Mutations in an antibody Fv against a ribonuclease P protein

The target is the ribonuclease P protein component from Chloroflexota: MEKKFRLRKSKDFLQFRSGRKTYSDQLLRILFRFNCTSFSRVGFSVGKNVGNAVTRNRIKRRLREIVVLSDLLSSFQGDLIIIAKPNSGKSSFDDIRNSLISLVKRI

The starting Fv, numbered sequentially along each chain, is: VH: QVQLQQPGAELVKPGASVRLSCKASGYTFTKYAMYWVRQRPGQGLQSIGGILPKIGETNFNERFKTKATLTVDKSSSIAYLQLNSLTSEDSAVYYCTRMKKTEYGYTLAYWGQGTLVTVSA VL: DIQMTQTTSSLSASLGDRVTISCRASQDIDGNVNWYQQKPDGTVKLLIYYASSLASGVSSRFSGSGSGTDYSLTIKNLEQEDIATYFCQQDGSDPMTFGGGTKLEIK

Backbone model:
Amino acid sequence: MEKKFRLRKSKDFLQFRSGRKTYSDQLLRILFRFNCTSFSRVGFSVGKNVGNAVTRNRIKRRLREIVVLSDLLSSFQGDLIIIAKPNSGKSSFDDIRNSLISLVKRI
Amino acid sequence: QVQLQQPGAELVKPGASVRLSCKASGYTFTKYAMYWVRQRPGQGLQSIGGILPKIGETNFNERFKTKATLTVDKSSSIAYLQLNSLTSEDSAVYYCTRMKKTEYGYTLAYWGQGTLVTVSA
Amino acid sequence: DIQMTQTTSSLSASLGDRVTISCRASQDIDGNVNWYQQKPDGTVKLLIYYASSLASGVSSRFSGSGSGTDYSLTIKNLEQEDIATYFCQQDGSDPMTFGGGTKLEIK
């Protein structure tokens, strides 16, 4: 995934402290902000509450893979932060994928 | 075919507010963002901001944050731009425009004919 | 905000000529530039998106080029209906911003 489609810098995440929409289920939480650019961006937040470093890296890889394979950035216009909840550390790839797709459909 | 219908003109007094309409047809209104752009006499285009009709989320050019309010009526497929505390500097043509999906994302491909707002002292 | 500058505010040319309209961004915008035609009656039409891609239904007499901060629109074989004001616009960064426009007249 090209760097221009990524929210990577601390200032990118700070924008989400206000003026955002939030959607959640048992596995994930998403934060969404409408932007006026021609393309969408995505960031990932997988905290220590999800598991050890191996688990966190696996979940982050799965989320990135779902974004690419589902062409997720073309289904909304804006900036999206995907936050993994603790239950995602024990969940299957398909459960995480269905969760993310379902949450993004709400945008 | 996508159509964005705007009234041709509005005459308003300084200090008042006005609400400009943009009636959309030919597509699913809640699927695409609506943007607003203004053009003062003899000048270029200025982006005001946009709204996602489905969820009501907005994004404003900072210079218009207190001047403008964006809303929609989903059942009627109408987008609204409200302008507050009007001065002669607000006299302009106001366009609504809708994104079209491209291979690179989205671009402003569909435009209304514009509403001429005249703020007369 | 990214400033888009069209230093030529008006341009006169003859039927059949080739003209080039320039646009400069205040920072690198990675090809995220669109071009619009505004006819004298106020009608606005997208001509070029993403620096060089021709919009649907637009004559191949129009072309766009450029990279980094410097972009241009070329109109070849000028026709009477090309009398208009031409605007560049960036959509790589919020807020979207437009150039001041270049008015094309046929002498």

All structures and effects on binding here are a prediction model's presumably reasonable guesses, not measurements.

What does VL G92Y do to the starting design? The mutant is superior by the score and becomes the template. In CDR-L3, glycine only grazes target T37 and F39, whereas tyrosine packs against F39, and neighboring VL D91 gains a backbone hydrogen bond to target S38. Giving the target's phenylalanine an aromatic partner probably accounts for the gain.

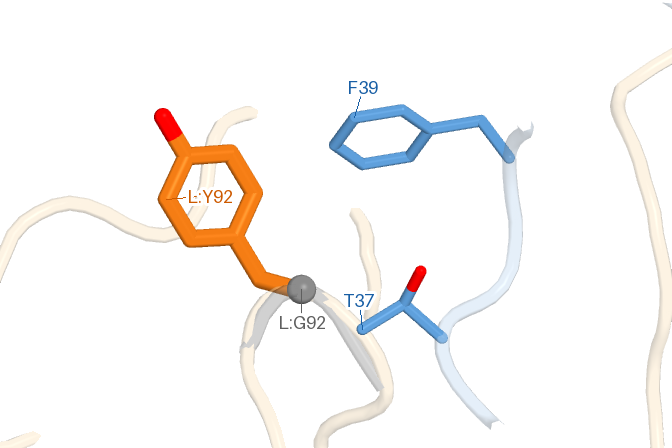
VL G92Y beside target T37 and F39, with the old side chain gray, the new one orange and target residues blue. In every panel, a dashed line is a polar contact in that particular model; only those that persist from model to model count as bonds in the text.

How does VH I55L/VL S93V compare? It is far inferior by the score, so the template stays. VH I55 in CDR-H2 packs against target F32 and I107, while VL S93 merely brushes T37. The model cannot place the mutant confidently, leaving no new contacts to explain the loss or assign it to either mutation.

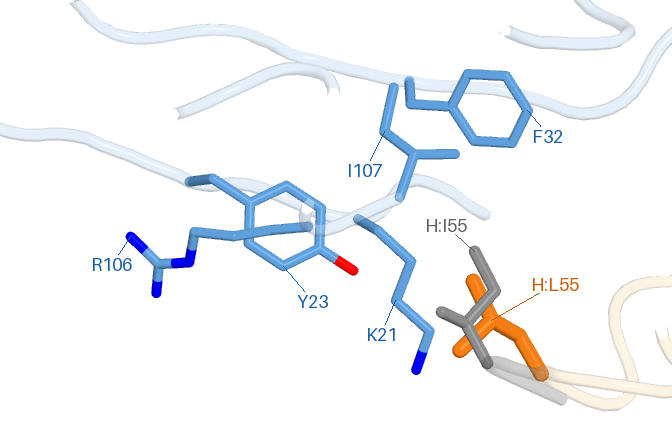
VH I55L near target K21, Y23, F32, R106 and I107.

What happens with VH E57L/Y106W? Superior by the score, this mutant is the new template. VH E57 lies against target K21 and F34; leucine reaches the wider patch of G19, R20, K21, F32, R33 and F34. In CDR-H3, tryptophan keeps the tyrosine's backbone hydrogen bond to target S38 and its packing on Q77. Leucine may suit the aromatic rings and the nonpolar stems of the basic residues, but neither mutation is tested alone.

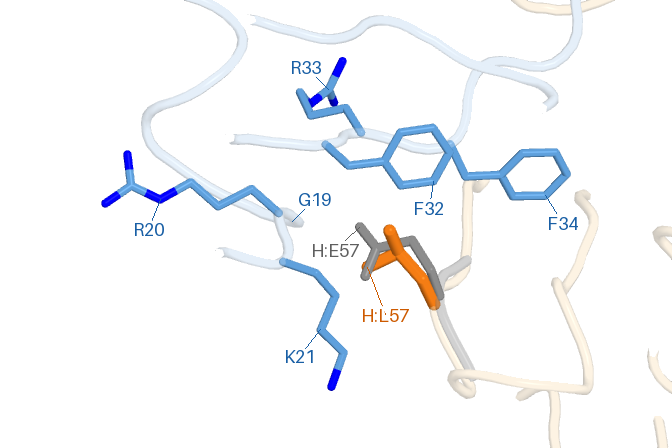
VH E57L with target G19, R20, K21, F32, R33 and F34.

How does VH I55T/VL Y50F fare? By the score it is far inferior to the template. VH I55 packs against target K21, F32 and I107, but the smaller, more polar threonine only skims K21, Y23 and I107. VH L57 also loses target R33 and F34. VL Y50 has just a glancing contact with target K4, and phenylalanine has no steady one. Looser CDR-H2 packing is a plausible cause, though the VL mutation may contribute.

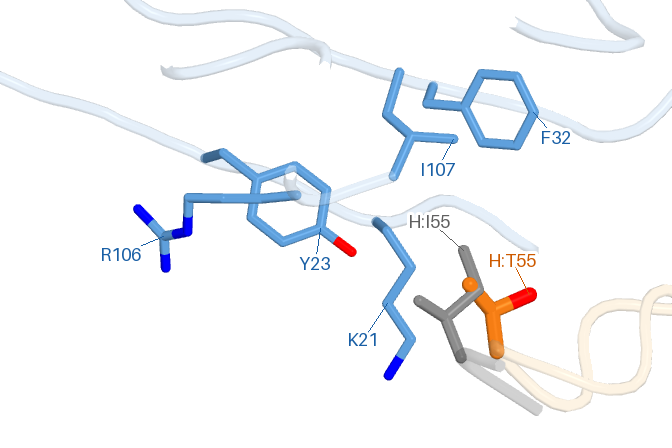
VH I55T near target K21, Y23, F32, R106 and I107.

What is the effect of VH Y35L/M99A? The score is about level, and the template is kept. Leucine in CDR-H1 packs on target C36 as tyrosine does. VH M99 lightly touches target C36 and Q77, and alanine only Q77. VL D94 loses its packing and hydrogen bond with target C36, suggesting that these contacts are dispensable.

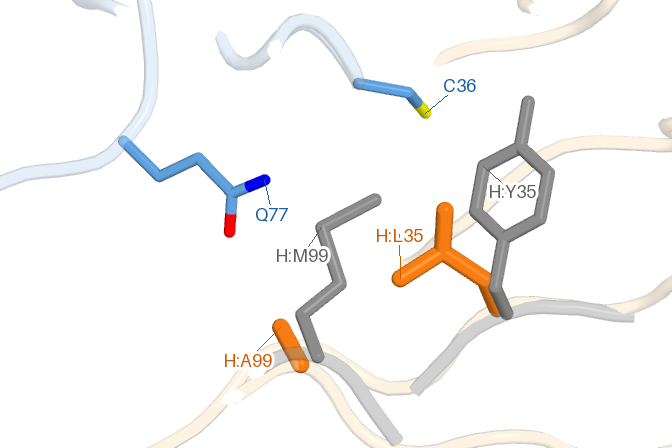
VH Y35L/M99A with target C36 and Q77.

Where does VH A33L/Y35F rank? This mutant is far inferior by the score. Leucine keeps the alanine's contact with target F34 and adds Q77, phenylalanine still meets C36, and VL D91 gains T37. However, VH I55 loses target I107, VH L57 loses K21, and VH N59 loses C36. Extra bulk at VH 33 may displace CDR-H2, although the missing tyrosine hydroxyl could also matter.

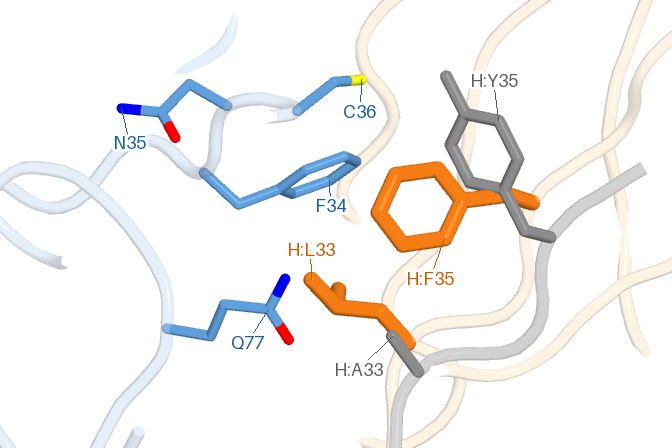
VH A33L/Y35F near target F34, N35, C36 and Q77.

What about VH Y35F/I55Y? The score marks it as far inferior. VH F35 packs on target F34 as well as C36. VH Y55 keeps target K21 and I107 and hydrogen-bonds to Y23, but gives up F32. VH K54 loses its hydrogen bond to target K105 and its packing on I107, and VH L57 loses K21. VL D91 and Y92 gain contacts, but VL D30 approaches the like-charged target E2. The new bonds apparently cannot offset a disturbed CDR-H2, whichever mutation is responsible.

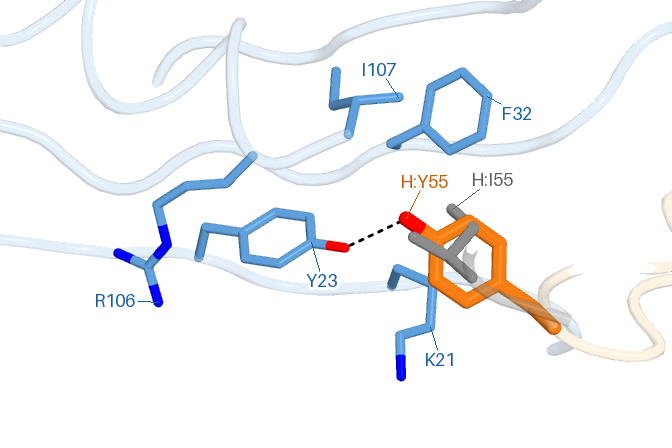
VH I55Y near target K21, Y23, F32, R106 and I107.

How does VH K54W/W106N perform? It too is far inferior by the score. VH K54 hydrogen-bonds to the backbone of target K105 and I107 and packs on I107; tryptophan hardly reaches I107. VH N106 retains packing on target Q77 and adds a hydrogen bond there, but lacks the backbone bond to S38. VH I55, L57 and K101 lose target I107, F34 and S74, respectively. Lysine likely suits the exposed carbonyls at the end of the target's helix, but both mutations remove bonds and either could be costly.

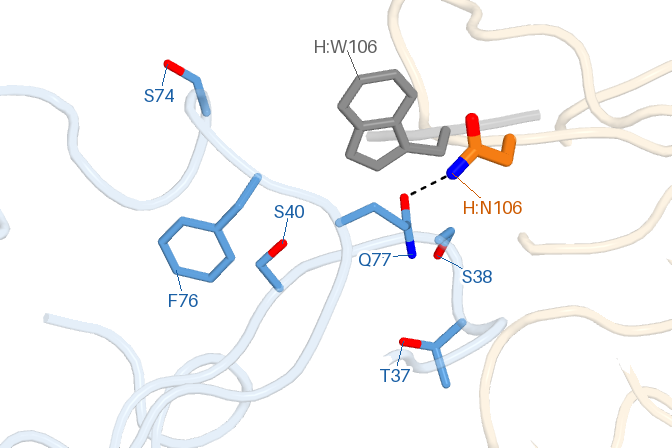
VH W106N near target T37, S38, S40, S74, F76 and Q77.

What does VH G50N do on its own? The result is far inferior by the score. This CDR-H2 glycine makes only faint contact with target F34, and the asparagine mutant has no reliable predicted pose. Perhaps there is no room for its side chain, or the fold depends on glycine's flexibility.

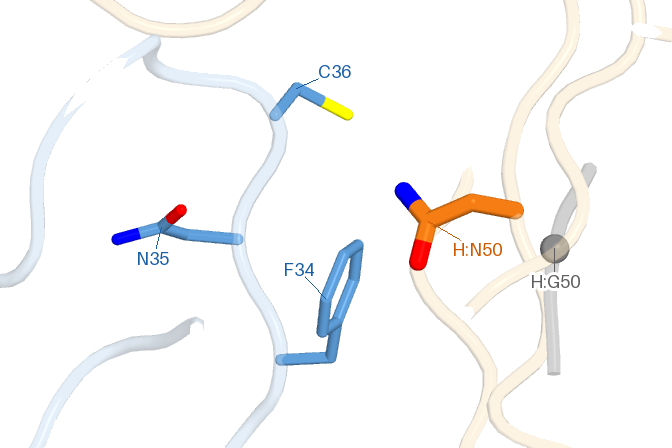
VH G50N near target F34, N35 and C36.

What follows from VH Y104F? The score is essentially unchanged, as is the template. Both rings only graze target S38, so the hydroxyl at this CDR-H3 position appears to contribute little.

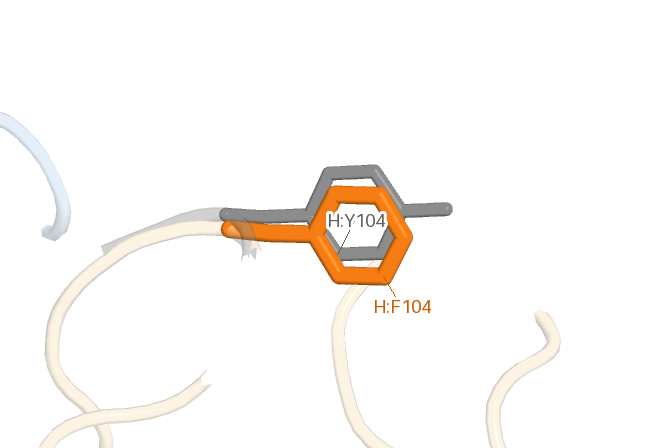
VH Y104F, with no target residue close enough to be drawn.

How does VL Y92F compare? It roughly ties with the template, which keeps its tyrosine. Phenylalanine packs on target F39 just as tyrosine does, suggesting that the earlier gain here comes from the ring rather than the hydroxyl.

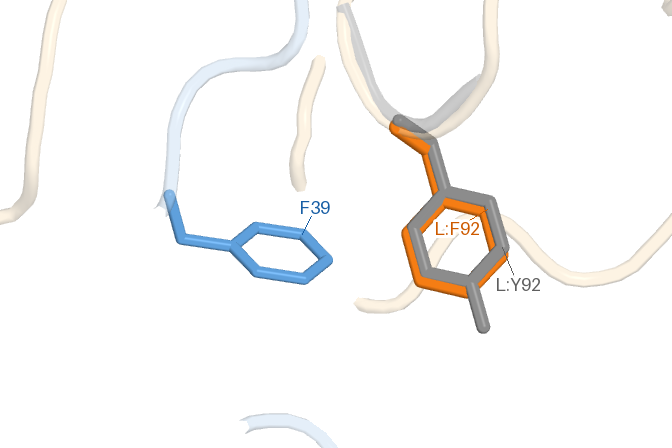
VL Y92F beside target F39.

What comes of VH W106S/VL D94R? By the score, the pair is far inferior. In the template, VH W106 bonds to the target S38 backbone and packs on Q77, while VL D94 packs on C36 and hydrogen-bonds to its backbone. The mutant's placement is too uncertain to yield contacts. Serine removes a large packing surface and arginine adds bulk and positive charge near a basic protein, so either might be responsible.

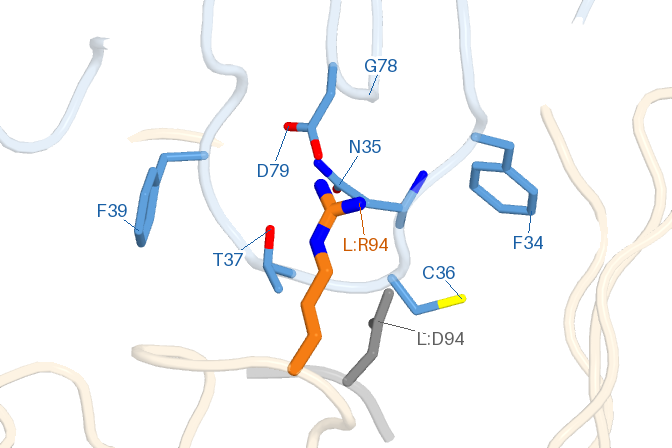
VL D94R, laid onto the template's pose, near target F34, N35, C36, T37 and F39.

How does VH L52E/VL Y92W turn out? The mutant is far inferior by the score. VH L52 packs against target F32 and F34, whereas glutamate keeps only F34; VH I55 also loses target I107, and VH L57 loses G19. VL W92 retains target F39 and adds K4. A charge beside two phenylalanines seems the likelier problem, but the tryptophan is not tested separately.

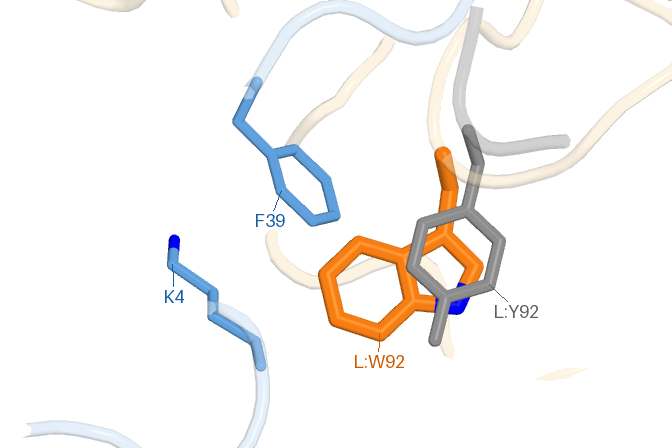
VL Y92W with target K4 and F39.

What happens with VL A55E/D94S? This mutant is superior by the score and takes over as the template. Neither residue at VL 55, in CDR-L2, steadily touches the target. Serine at VL 94 trades the aspartate's packing and hydrogen bond with target C36 for light contact with N35, C36 and T37, and VH L57 loses target G19 and F34. The contacts do not explain the gain, and neither mutation can be credited alone.

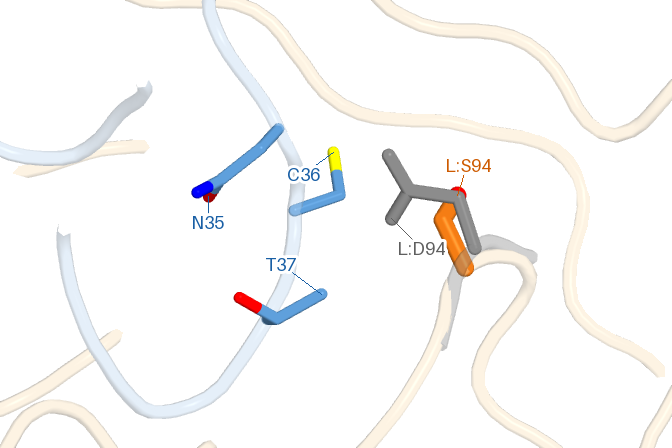
VL D94S near target N35, C36 and T37.

What does VH A109G/VL V33L change? The score stays about the same, so neither mutation is adopted. These positions, in CDR-H3 and CDR-L1, have no steady target contact before or after, which fits the outcome.

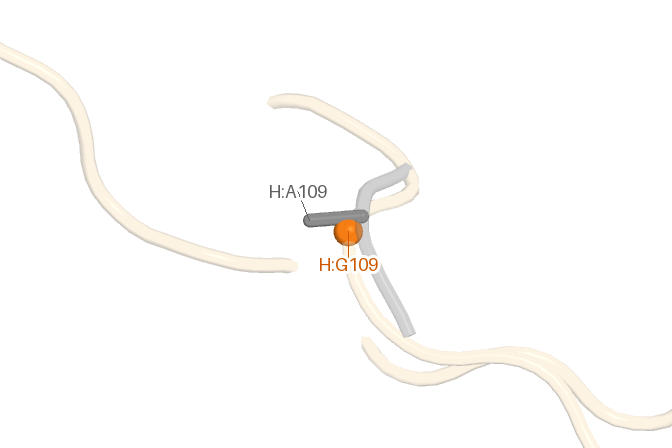
VH A109G, with no target residue close enough to be drawn.

And VL V33L by itself? It is comparable to the template by the score and is not carried forward. Leucine, like valine, makes no lasting contact with the target. Taken with the preceding mutant, this suggests that both mutations are individually near neutral.

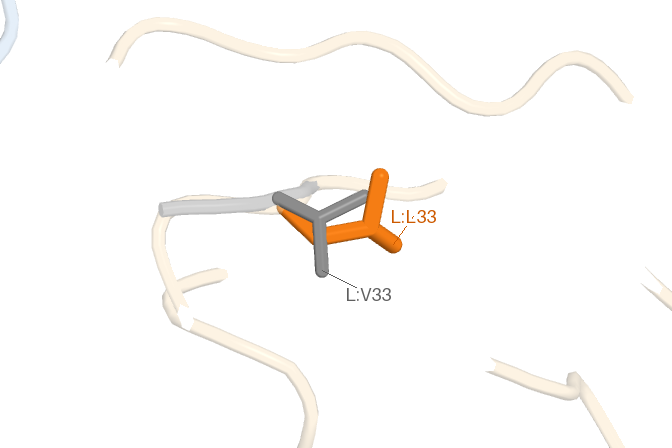
VL V33L, with no target residue close enough to be drawn.

The best design carries VH E57L/Y106W and VL A55E/G92Y/D94S. It is far superior to the start by the score, and its interface is confidently predicted. Its sequence is: VH: QVQLQQPGAELVKPGASVRLSCKASGYTFTKYAMYWVRQRPGQGLQSIGGILPKIGLTNFNERFKTKATLTVDKSSSIAYLQLNSLTSEDSAVYYCTRMKKTEYGWTLAYWGQGTLVTVSA VL: DIQMTQTTSSLSASLGDRVTISCRASQDIDGNVNWYQQKPDGTVKLLIYYASSLESGVSSRFSGSGSGTDYSLTIKNLEQEDIATYFCQQDYSSPMTFGGGTKLEIK

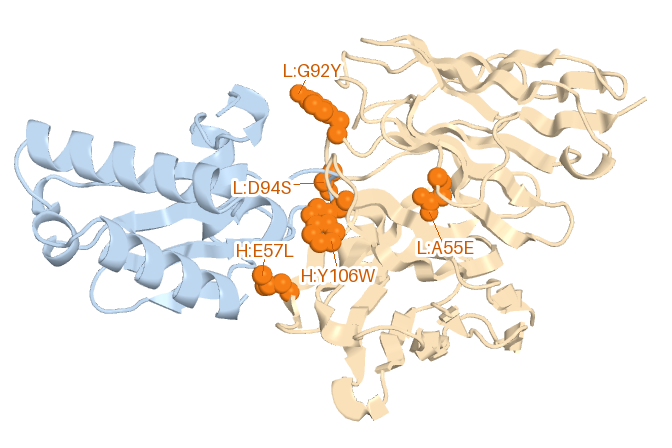
The final complex, with the target pale blue, the Fv pale orange and side chains that differ from the start as orange spheres.

What does this target want from a binder? The predictions favor nonpolar packing around target F32 and F34, supplied by VH A33, L52, I55 and L57, with lysine at VH 54 bonding to the backbone of target K105 and I107. Along the target loop from F34 to F39, they favor an aromatic ring at VL 92 against F39, either tyrosine or phenylalanine, and a large aromatic at VH 106 against S38, F76 and Q77. Hydrogen bonds from VH N59 to target F34 and from VH W106, VL N32 and VL D91 to S38 hold that loop. VH Y35, VH M99 and VL M96 surround target C36, and VL D30 forms a salt bridge with target K4.

The predictions also favor keeping glycine at VH 50, where asparagine alone is sharply detrimental. They argue against replacing VH I55 or K54, putting charge at VH 52, enlarging VH 33, shrinking VH 106, or introducing VH F35 or VL R94, although all of these warnings rest on paired mutations.